# Designing a minibinder against HslJ

The target is heat shock protein HslJ from Capnocytophaga, and the sequence used here may represent just one domain of it.

Target sequence: MKKIKLLLWSTVVVTLSACSSSSPEALEGSWQLTHIDGKPAATGTVLQLNLKDKKVNGNDGCNTFMGMIEKATDKELILSDLATSLMLCENMEQPDLFHAEIQKVKAYHITQKQLVLLDAQGQELLTFEKSTQR

The binder is an 85-residue helical miniprotein.

Starting sequence: SLEELKEEIMERFGLTEEQFEELNEVFAEMIERQRREGPLTAEERAEYAARIAEIMGEDRPPLTPEEYQDMFQYFFNYYQLRQKQ

Computed backbone of the complex, before any changes:
């Protein structure tokens, strides 16, 4: 009786470190919001990131908002001093939700034309596409 | 510099020194409130807008939405520059 040796299935766990663009310079520019918490967002919300001046600004669909980039690394994005102007629009649901979520941002992913902002647990908060607008 | 930005703000919006200082207090309060507690409520937005209108006075036209956004941007920059001092 010859026992058939079952050779161990060599599971090569290739941990693909998906180092998409590791440079925070990829954050630079204008970004149009497409999703909040995985749900489609209305058009009109724009985020602008200026890495040279460490500033964030944009429009939430109703108000101009301003803030600072406190930290930007290849994986981390920390924003501070976020504040809006005083306008009231007929529908404030998306502006208010956008600001509630952006305050949780601790990290990010960038793929080719998509920016995803994440909380400290890696949960997706906000998704943008690169704006071709000025 | 901080003094240069203050002078620019006063000239751009036609402010007295007293109006500048009062507006600076309102905007600083507004920015700090949002930092602590997130977005302003509708009531709070109306209250801040009314305080700004009172400071600007009745002898000029009401601020347009665009002018509110412009003033907010300038006073936000002044607030940030002051934090560095």
């Amino acid at each position: 009786m010859k026992k058939i040796k079952l050779l161990l299935w060599s599971t090569v766990v290739v941990t693909l470190s998906a180092c998409s663009s590791s440079s925070p310079e990829a954050l630079e520019g204008s970004w149009q919001l497409t999703h909040i918490d995985g749900k489609p967002a209305a058009t009109g919300t724009v985020l602008q990131l200026n890495l040279k001046d460490k500033k964030v600004n944009g429009n939430d669909g109703c108000n101009t908002f301003m803030g600072m980039i406190e930290k930007a690394t290849d994986k981390e994005l920390i924003l501070s001093d976020l504040a809006t102007s005083l306008m009231l629009c007929e529908n404030m649901e998306q502006p208010d939700l956008f600001h509630a979520e952006i305050q949780k941002v601790k990290a990010y992913h960038i793929t080719q034309k998509q920016l995803v902002l994440l909380d400290a647990q890696g949960q997706e908060l906000l998704t943008f596409e690169k704006s071709t607008q000025r | 510099s901080l003094e240069e930005l203050k002078e620019e703000i006063m000239e751009r919006f036609g402010l007295t020194e007293e109006q500048f200082e009062e507006l600076n207090e309102v905007f600083a309060e507004m920015i700090e409130r949002q930092r602590r507690e997130g977005p302003l409520t509708a009531e709070e937005r109306a209250e801040y807008a009314a305080r700004i209108a009172e400071i600007m006075g009745e002898d000029r036209p009401p601020l347009t939405p665009e002018e509110y956004q412009d003033m907010f941007q300038y006073f936000f920059n002044y607030y940030q520059l002051r934090q560095k001092q």

The site centers on two stretches of HslJ: a mostly strand segment from Asn63 to Met68 and a loop from Asp81 to Leu88. Both mix greasy side chains with exposed polar groups. Binder helices 2 and 3 lie mainly against the loop, while helix 4 spans both stretches.

All structures and outcomes here are computed by a prediction model, not measured. Each design is built from and compared with the best one so far, the baseline. Substitutions are always in the binder.

## 1. Gln34Lys and Phe76Ala

With this pair, predicted binding is far weaker. In the baseline, Gln34 on helix 2 hydrogen-bonds to the target's Thr84, and Phe76 on helix 4 covers the target's Met66 and Gly67. Lysine cannot accept a hydrogen bond and alanine leaves a gap, so either could be responsible. The model cannot place this variant reliably, leaving its contacts unknown.

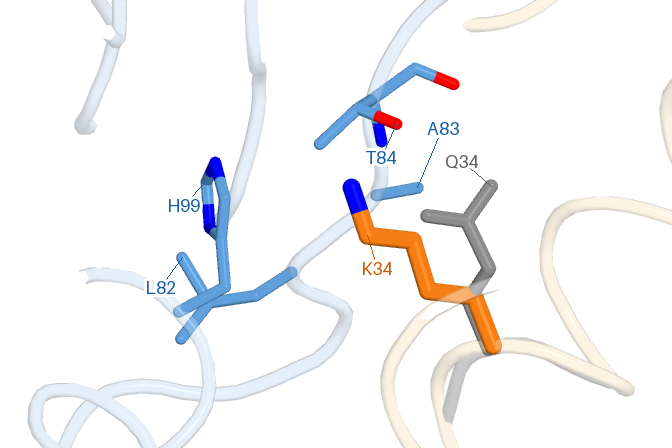
Gln34Lys, overlaid on the earlier design's pose near target Ala83 and Thr84, with the old side chain gray, the new one orange and target residues blue. Throughout, dashed lines are the polar contacts of just the one model drawn; some don't hold up in repeat predictions, and the text doesn't count them.

## 2. Phe76Tyr

Predicted affinity is higher. Tyrosine keeps the ring against the target's Met66 and Gly67, adds contact with Ala83 and hydrogen-bonds to the backbone of Asp81. The gain plausibly comes from satisfying a polar group without giving up any packing. Tyr76 joins the baseline.

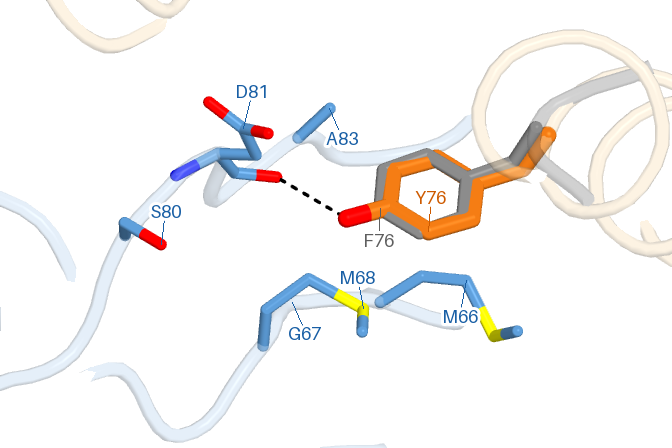
Phe76Tyr beside target Met66, Gly67, Asp81 and Ala83.

## 3. Gln69Asn

The modelled interaction is essentially unchanged. Gln69, on helix 4, hydrogen-bonds to the target's Cys62, Thr64 and Ser85. The shorter asparagine no longer reaches Cys62 or Asn63, but keeps bonds to Ser85 and the Thr64 backbone. Either amide seems adequate here, and the baseline keeps glutamine.

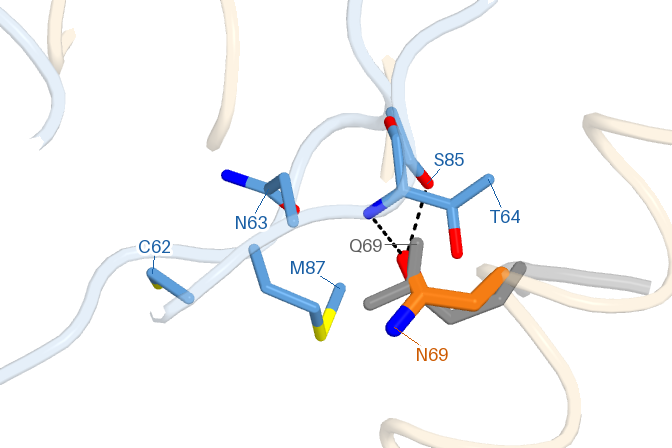
Gln69Asn with target Cys62, Asn63, Thr64 and Ser85.

## 4. Arg45Gln

This substitution is predicted to impair binding severely. From helix 3, Arg45 lies along the target's Leu86 and Leu88 and hydrogen-bonds to Thr84 and the Ser85 backbone. Glutamine keeps the leucine contacts but makes neither bond, probably because it is too short. Arginine stays.

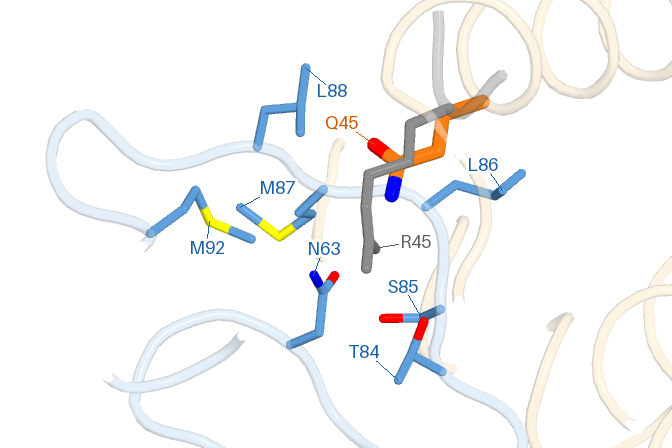
Arg45Gln against the target loop from Thr84 to Leu88.

## 5. Pro39Ser and Phe72Met

The design is much less likely to bind, by the model. Phe72, on helix 4, sits between the two target stretches, touching Phe65, Met66, Ala83, Thr84 and Ser85. Methionine retains only Met66 and Thr84. In a binder loop, Ser39 also gives up most of proline's contact with the target's His99. Either loss could matter, and neither substitution is kept.

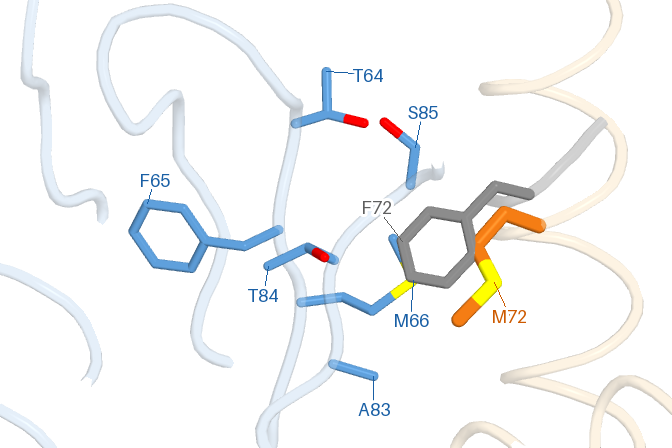
Phe72Met among target Phe65, Met66, Ala83, Thr84 and Ser85.

## 6. Arg45Tyr

Predicted affinity is far lower. Tyrosine preserves much of what arginine does, including contact with both target leucines and a hydrogen bond to Thr84. The bond to the Ser85 backbone disappears, however, as it does with glutamine. A single hydroxyl seems a poor replacement for arginine's several donors, so the baseline stands.

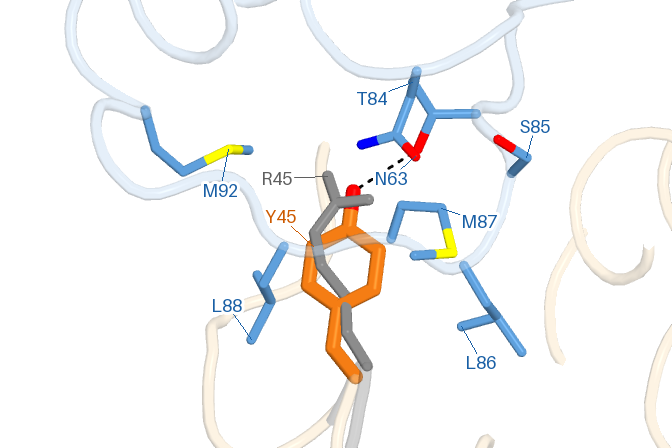
Arg45Tyr near target Thr84, Ser85, Leu86 and Leu88.

## 7. Arg45Phe and Gln73Met

The modelled interaction gets much weaker. Phe45 lies against the target's Leu86, Met87 and Leu88, but its ring cannot make arginine's hydrogen bonds. On helix 4, Met73 touches the target's Thr64 and Met66 just as glutamine did. The earlier single substitutions make position 45 the likelier cause, and both changes are dropped.

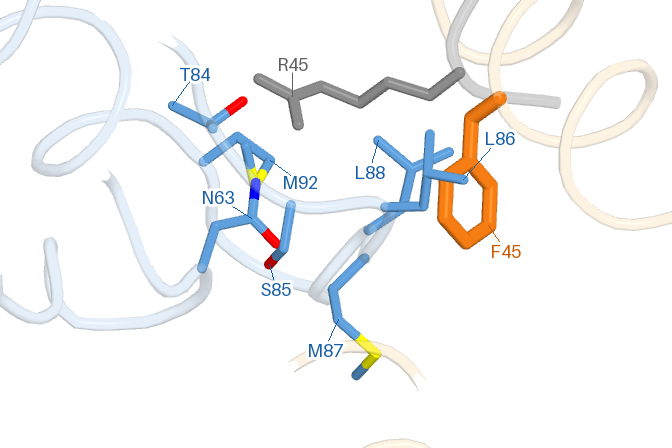
Arg45Phe alongside target Leu86, Met87 and Leu88.

## 8. Leu40Asn and Phe72Asp

Together these are predicted to impair binding heavily, and no dependable bound structure emerges. Leu40, in a binder loop, only grazes the target's Leu86 in the baseline, whereas Phe72 is central. Putting a small, charged aspartate into that largely nonpolar spot is probably the bigger problem, though the pair does not isolate it. The baseline is retained.

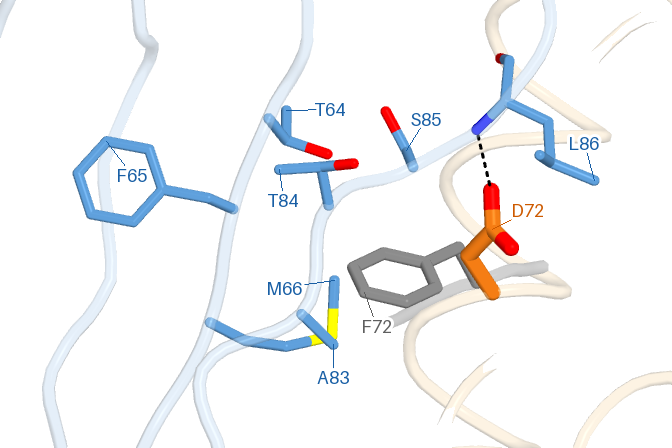
Phe72Asp with target Phe65, Met66 and Ala83 to Leu86.

## 9. Ile52Met and Pro65Lys

Predicted binding is much weaker. Met52, on helix 3, makes fuller contact with the target's Leu86 than isoleucine did, and Lys65, on helix 4, touches the target's Met87 as proline did. Nearby, the binder's Gln69 loses its bonds to target Thr64 and Ser85. Replacing a rigid proline may disturb the helix, but the contacts give no firm explanation. Neither change carries forward.

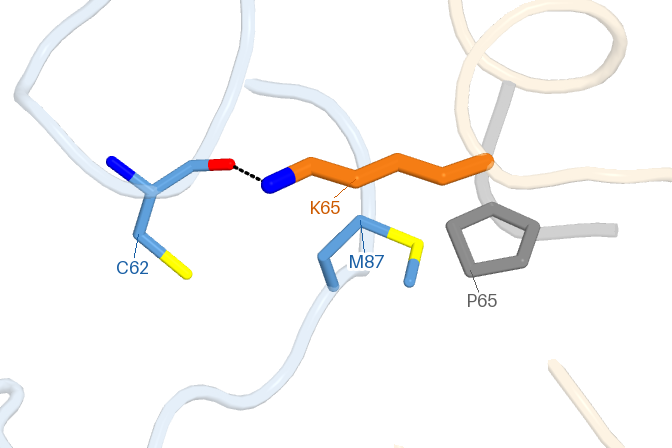
Pro65Lys near target Cys62 and Met87.

## 10. Tyr48His and Tyr76Trp

Here predicted affinity is lower. His48, on helix 3, still touches the target's Leu86. Trp76 covers the target's Met66 and Gly67 and reaches Met68, but gives up Ala83 and the bond to the Asp81 backbone. The binder's Gln80 also loses its bond to Asp81. This fits a useful role for the Tyr76 hydroxyl, although His48 may share the blame. Both tyrosines stay.

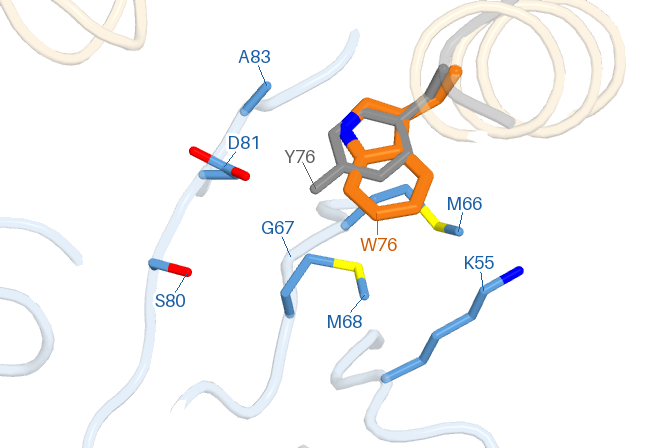
Tyr76Trp beside target Met66, Gly67, Met68, Asp81 and Ala83.

## 11. Phe72Leu

By the model, this design is far less likely to bind. Leucine touches the target's Met66, Thr84 and Ser85 but, like methionine, misses Phe65 and Ala83. As the only substitution, it suggests that being hydrophobic is not enough: the spot seems to need the breadth of a flat ring. Phe72 remains.

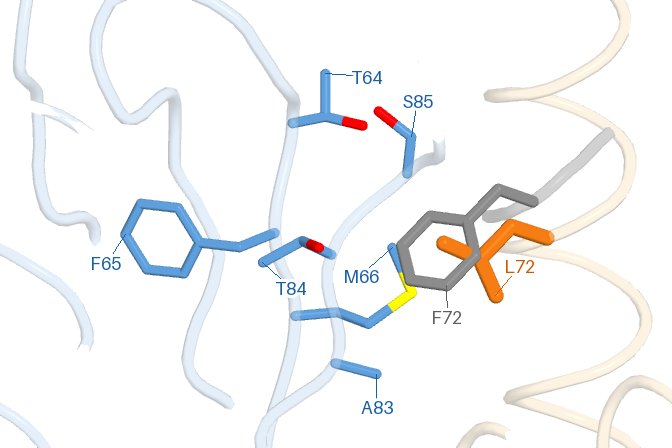
Phe72Leu among target Phe65, Met66, Ala83, Thr84 and Ser85.

## 12. Arg45Gly and Gln80Leu

Predicted affinity falls steeply. Glycine removes both of arginine's hydrogen bonds and nearly all its packing on the target loop, and may also loosen helix 3. On helix 4, Leu80 still touches the target's Met68 but cannot hydrogen-bond to Asp81. Losing arginine could account for the result alone, so the cost of Leu80 is unknown. Both are discarded.

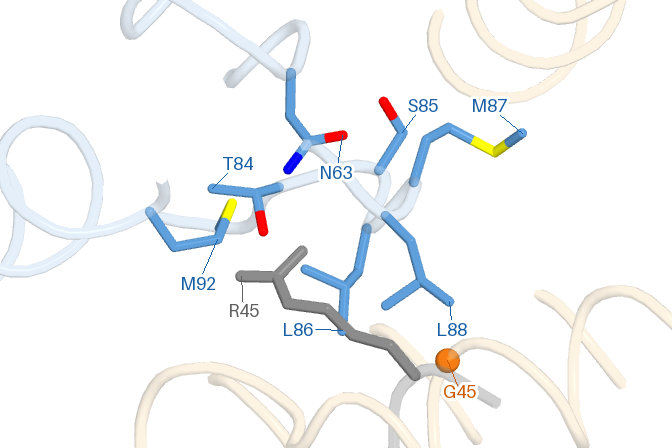
Arg45Gly facing the target loop from Thr84 to Leu88.

## 13. Met30Ser and Tyr68Gln

The modelled interaction gets stronger. Ser30, on helix 2, and Gln68, on helix 4, largely give up their predecessors' contacts with the target's Leu86 and Met87, respectively. The binder's Phe72 gains contact with target Thr64 and Gln73 bonds to it, while Gln69 loses its bonds to Thr64 and Ser85.

Smaller side chains may let the helices settle differently, but the contacts do not readily explain the gain. Similar Gln69 losses accompany design 9, so they are a poor guide to outcome. Both substitutions enter the baseline.

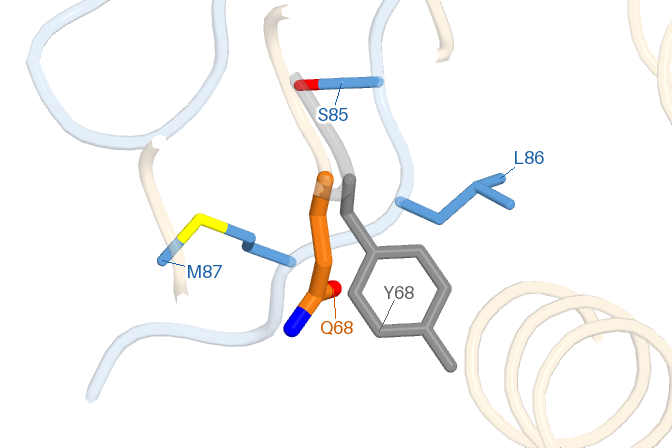
Tyr68Gln next to target Ser85, Leu86 and Met87.

## 14. Arg33Lys

Predicted binding stays about the same. Neither side chain at this helix 2 position makes lasting contact with HslJ, and the swap preserves the positive charge. The binder's Gln68 moves against the target's Met87, to no clear benefit. The baseline keeps Arg33.

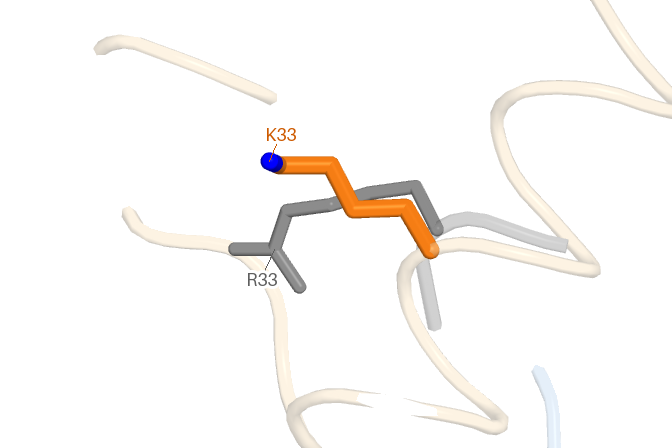
Arg33Lys, with no target residue near enough to draw.

## 15. Ala49Ser and Gln69Asn

This combination is predicted to improve binding. On helix 3, Ala49 only brushes the target's Leu86, whereas serine hydrogen-bonds to its backbone. Asn69 trades glutamine's bond to the target's Cys62 backbone for bonds to Ser85 and the Thr64 backbone. Elsewhere, the binder's Phe27 gains contact with target Leu86, and Arg45 with Met87 and Met92.

Asn69 is neutral in design 3, which makes Ser49 a tempting explanation, but the baseline has since changed and either could contribute. Both are carried forward.

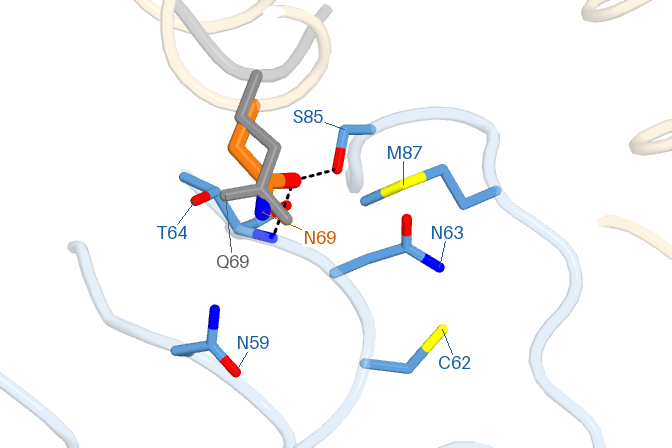
Gln69Asn with target Cys62, Thr64, Ser85 and Met87.

## 16. Pro65Ile and Phe72Leu

Predicted binding becomes far weaker. Ile65 keeps proline's contact with the target's Met87, while Leu72 loses the target's Thr64, Phe65 and Ala83. This echoes design 11, so the missing ring is the likely cause and little can be said about isoleucine. The baseline is unchanged.

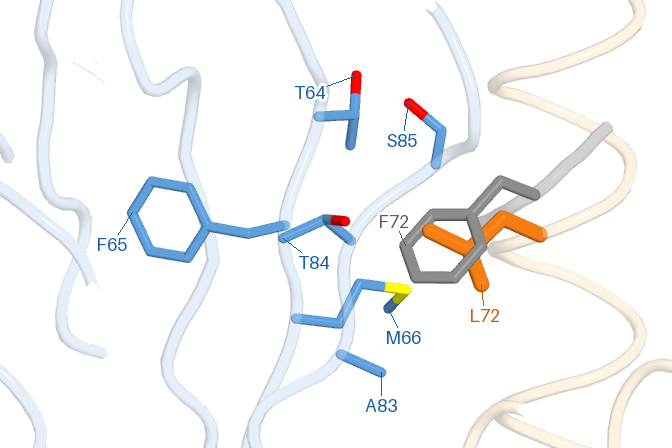
Phe72Leu between target Thr64 to Met66 and Ala83 to Ser85.

## What HslJ wants from a binder

The best overall is design 15, carrying Met30Ser, Ala49Ser, Tyr68Gln, Gln69Asn and Phe76Tyr. Its predicted binding is far stronger than the starting design's, and the model is confident about its interface.

Final sequence: SLEELKEEIMERFGLTEEQFEELNEVFAESIERQRREGPLTAEERAEYSARIAEIMGEDRPPLTPEEQNDMFQYFYNYYQLRQKQ

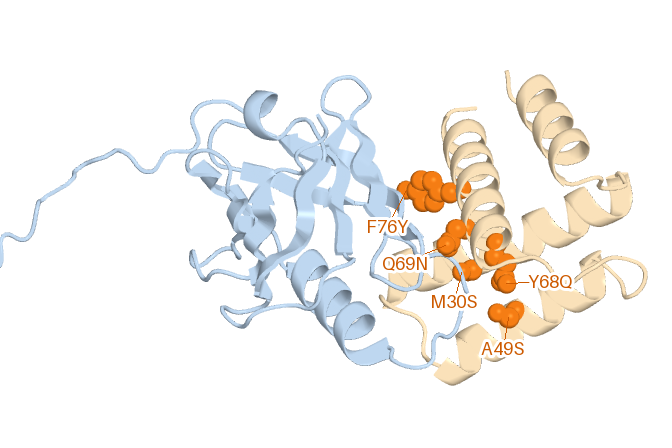
The final complex, with the target pale blue, the binder pale orange and side chains that differ from the start as orange spheres.

The predictions favor two binder anchors. Position 72 suits phenylalanine, whose ring bridges both target stretches. Position 45 suits arginine, which lies along the target's Leu86 and Leu88 while bonding to Thr84 and the Ser85 backbone.

Around these, the model favors polar groups that reach the target's backbone: the binder's Tyr76 to Asp81 and, with evidence only as a pair, Ser49 to Leu86 and Asn69 to Thr64. Smaller polar residues at binder positions 30 and 68 are likewise favored together. The binder's Gln34, Pro39, Pro65 and Gln80 are sensible to keep, though none is tested alone.

The predictions argue most strongly against replacing Arg45, even with a side chain that preserves its packing, and against exchanging the Phe72 ring for an aliphatic or charged residue.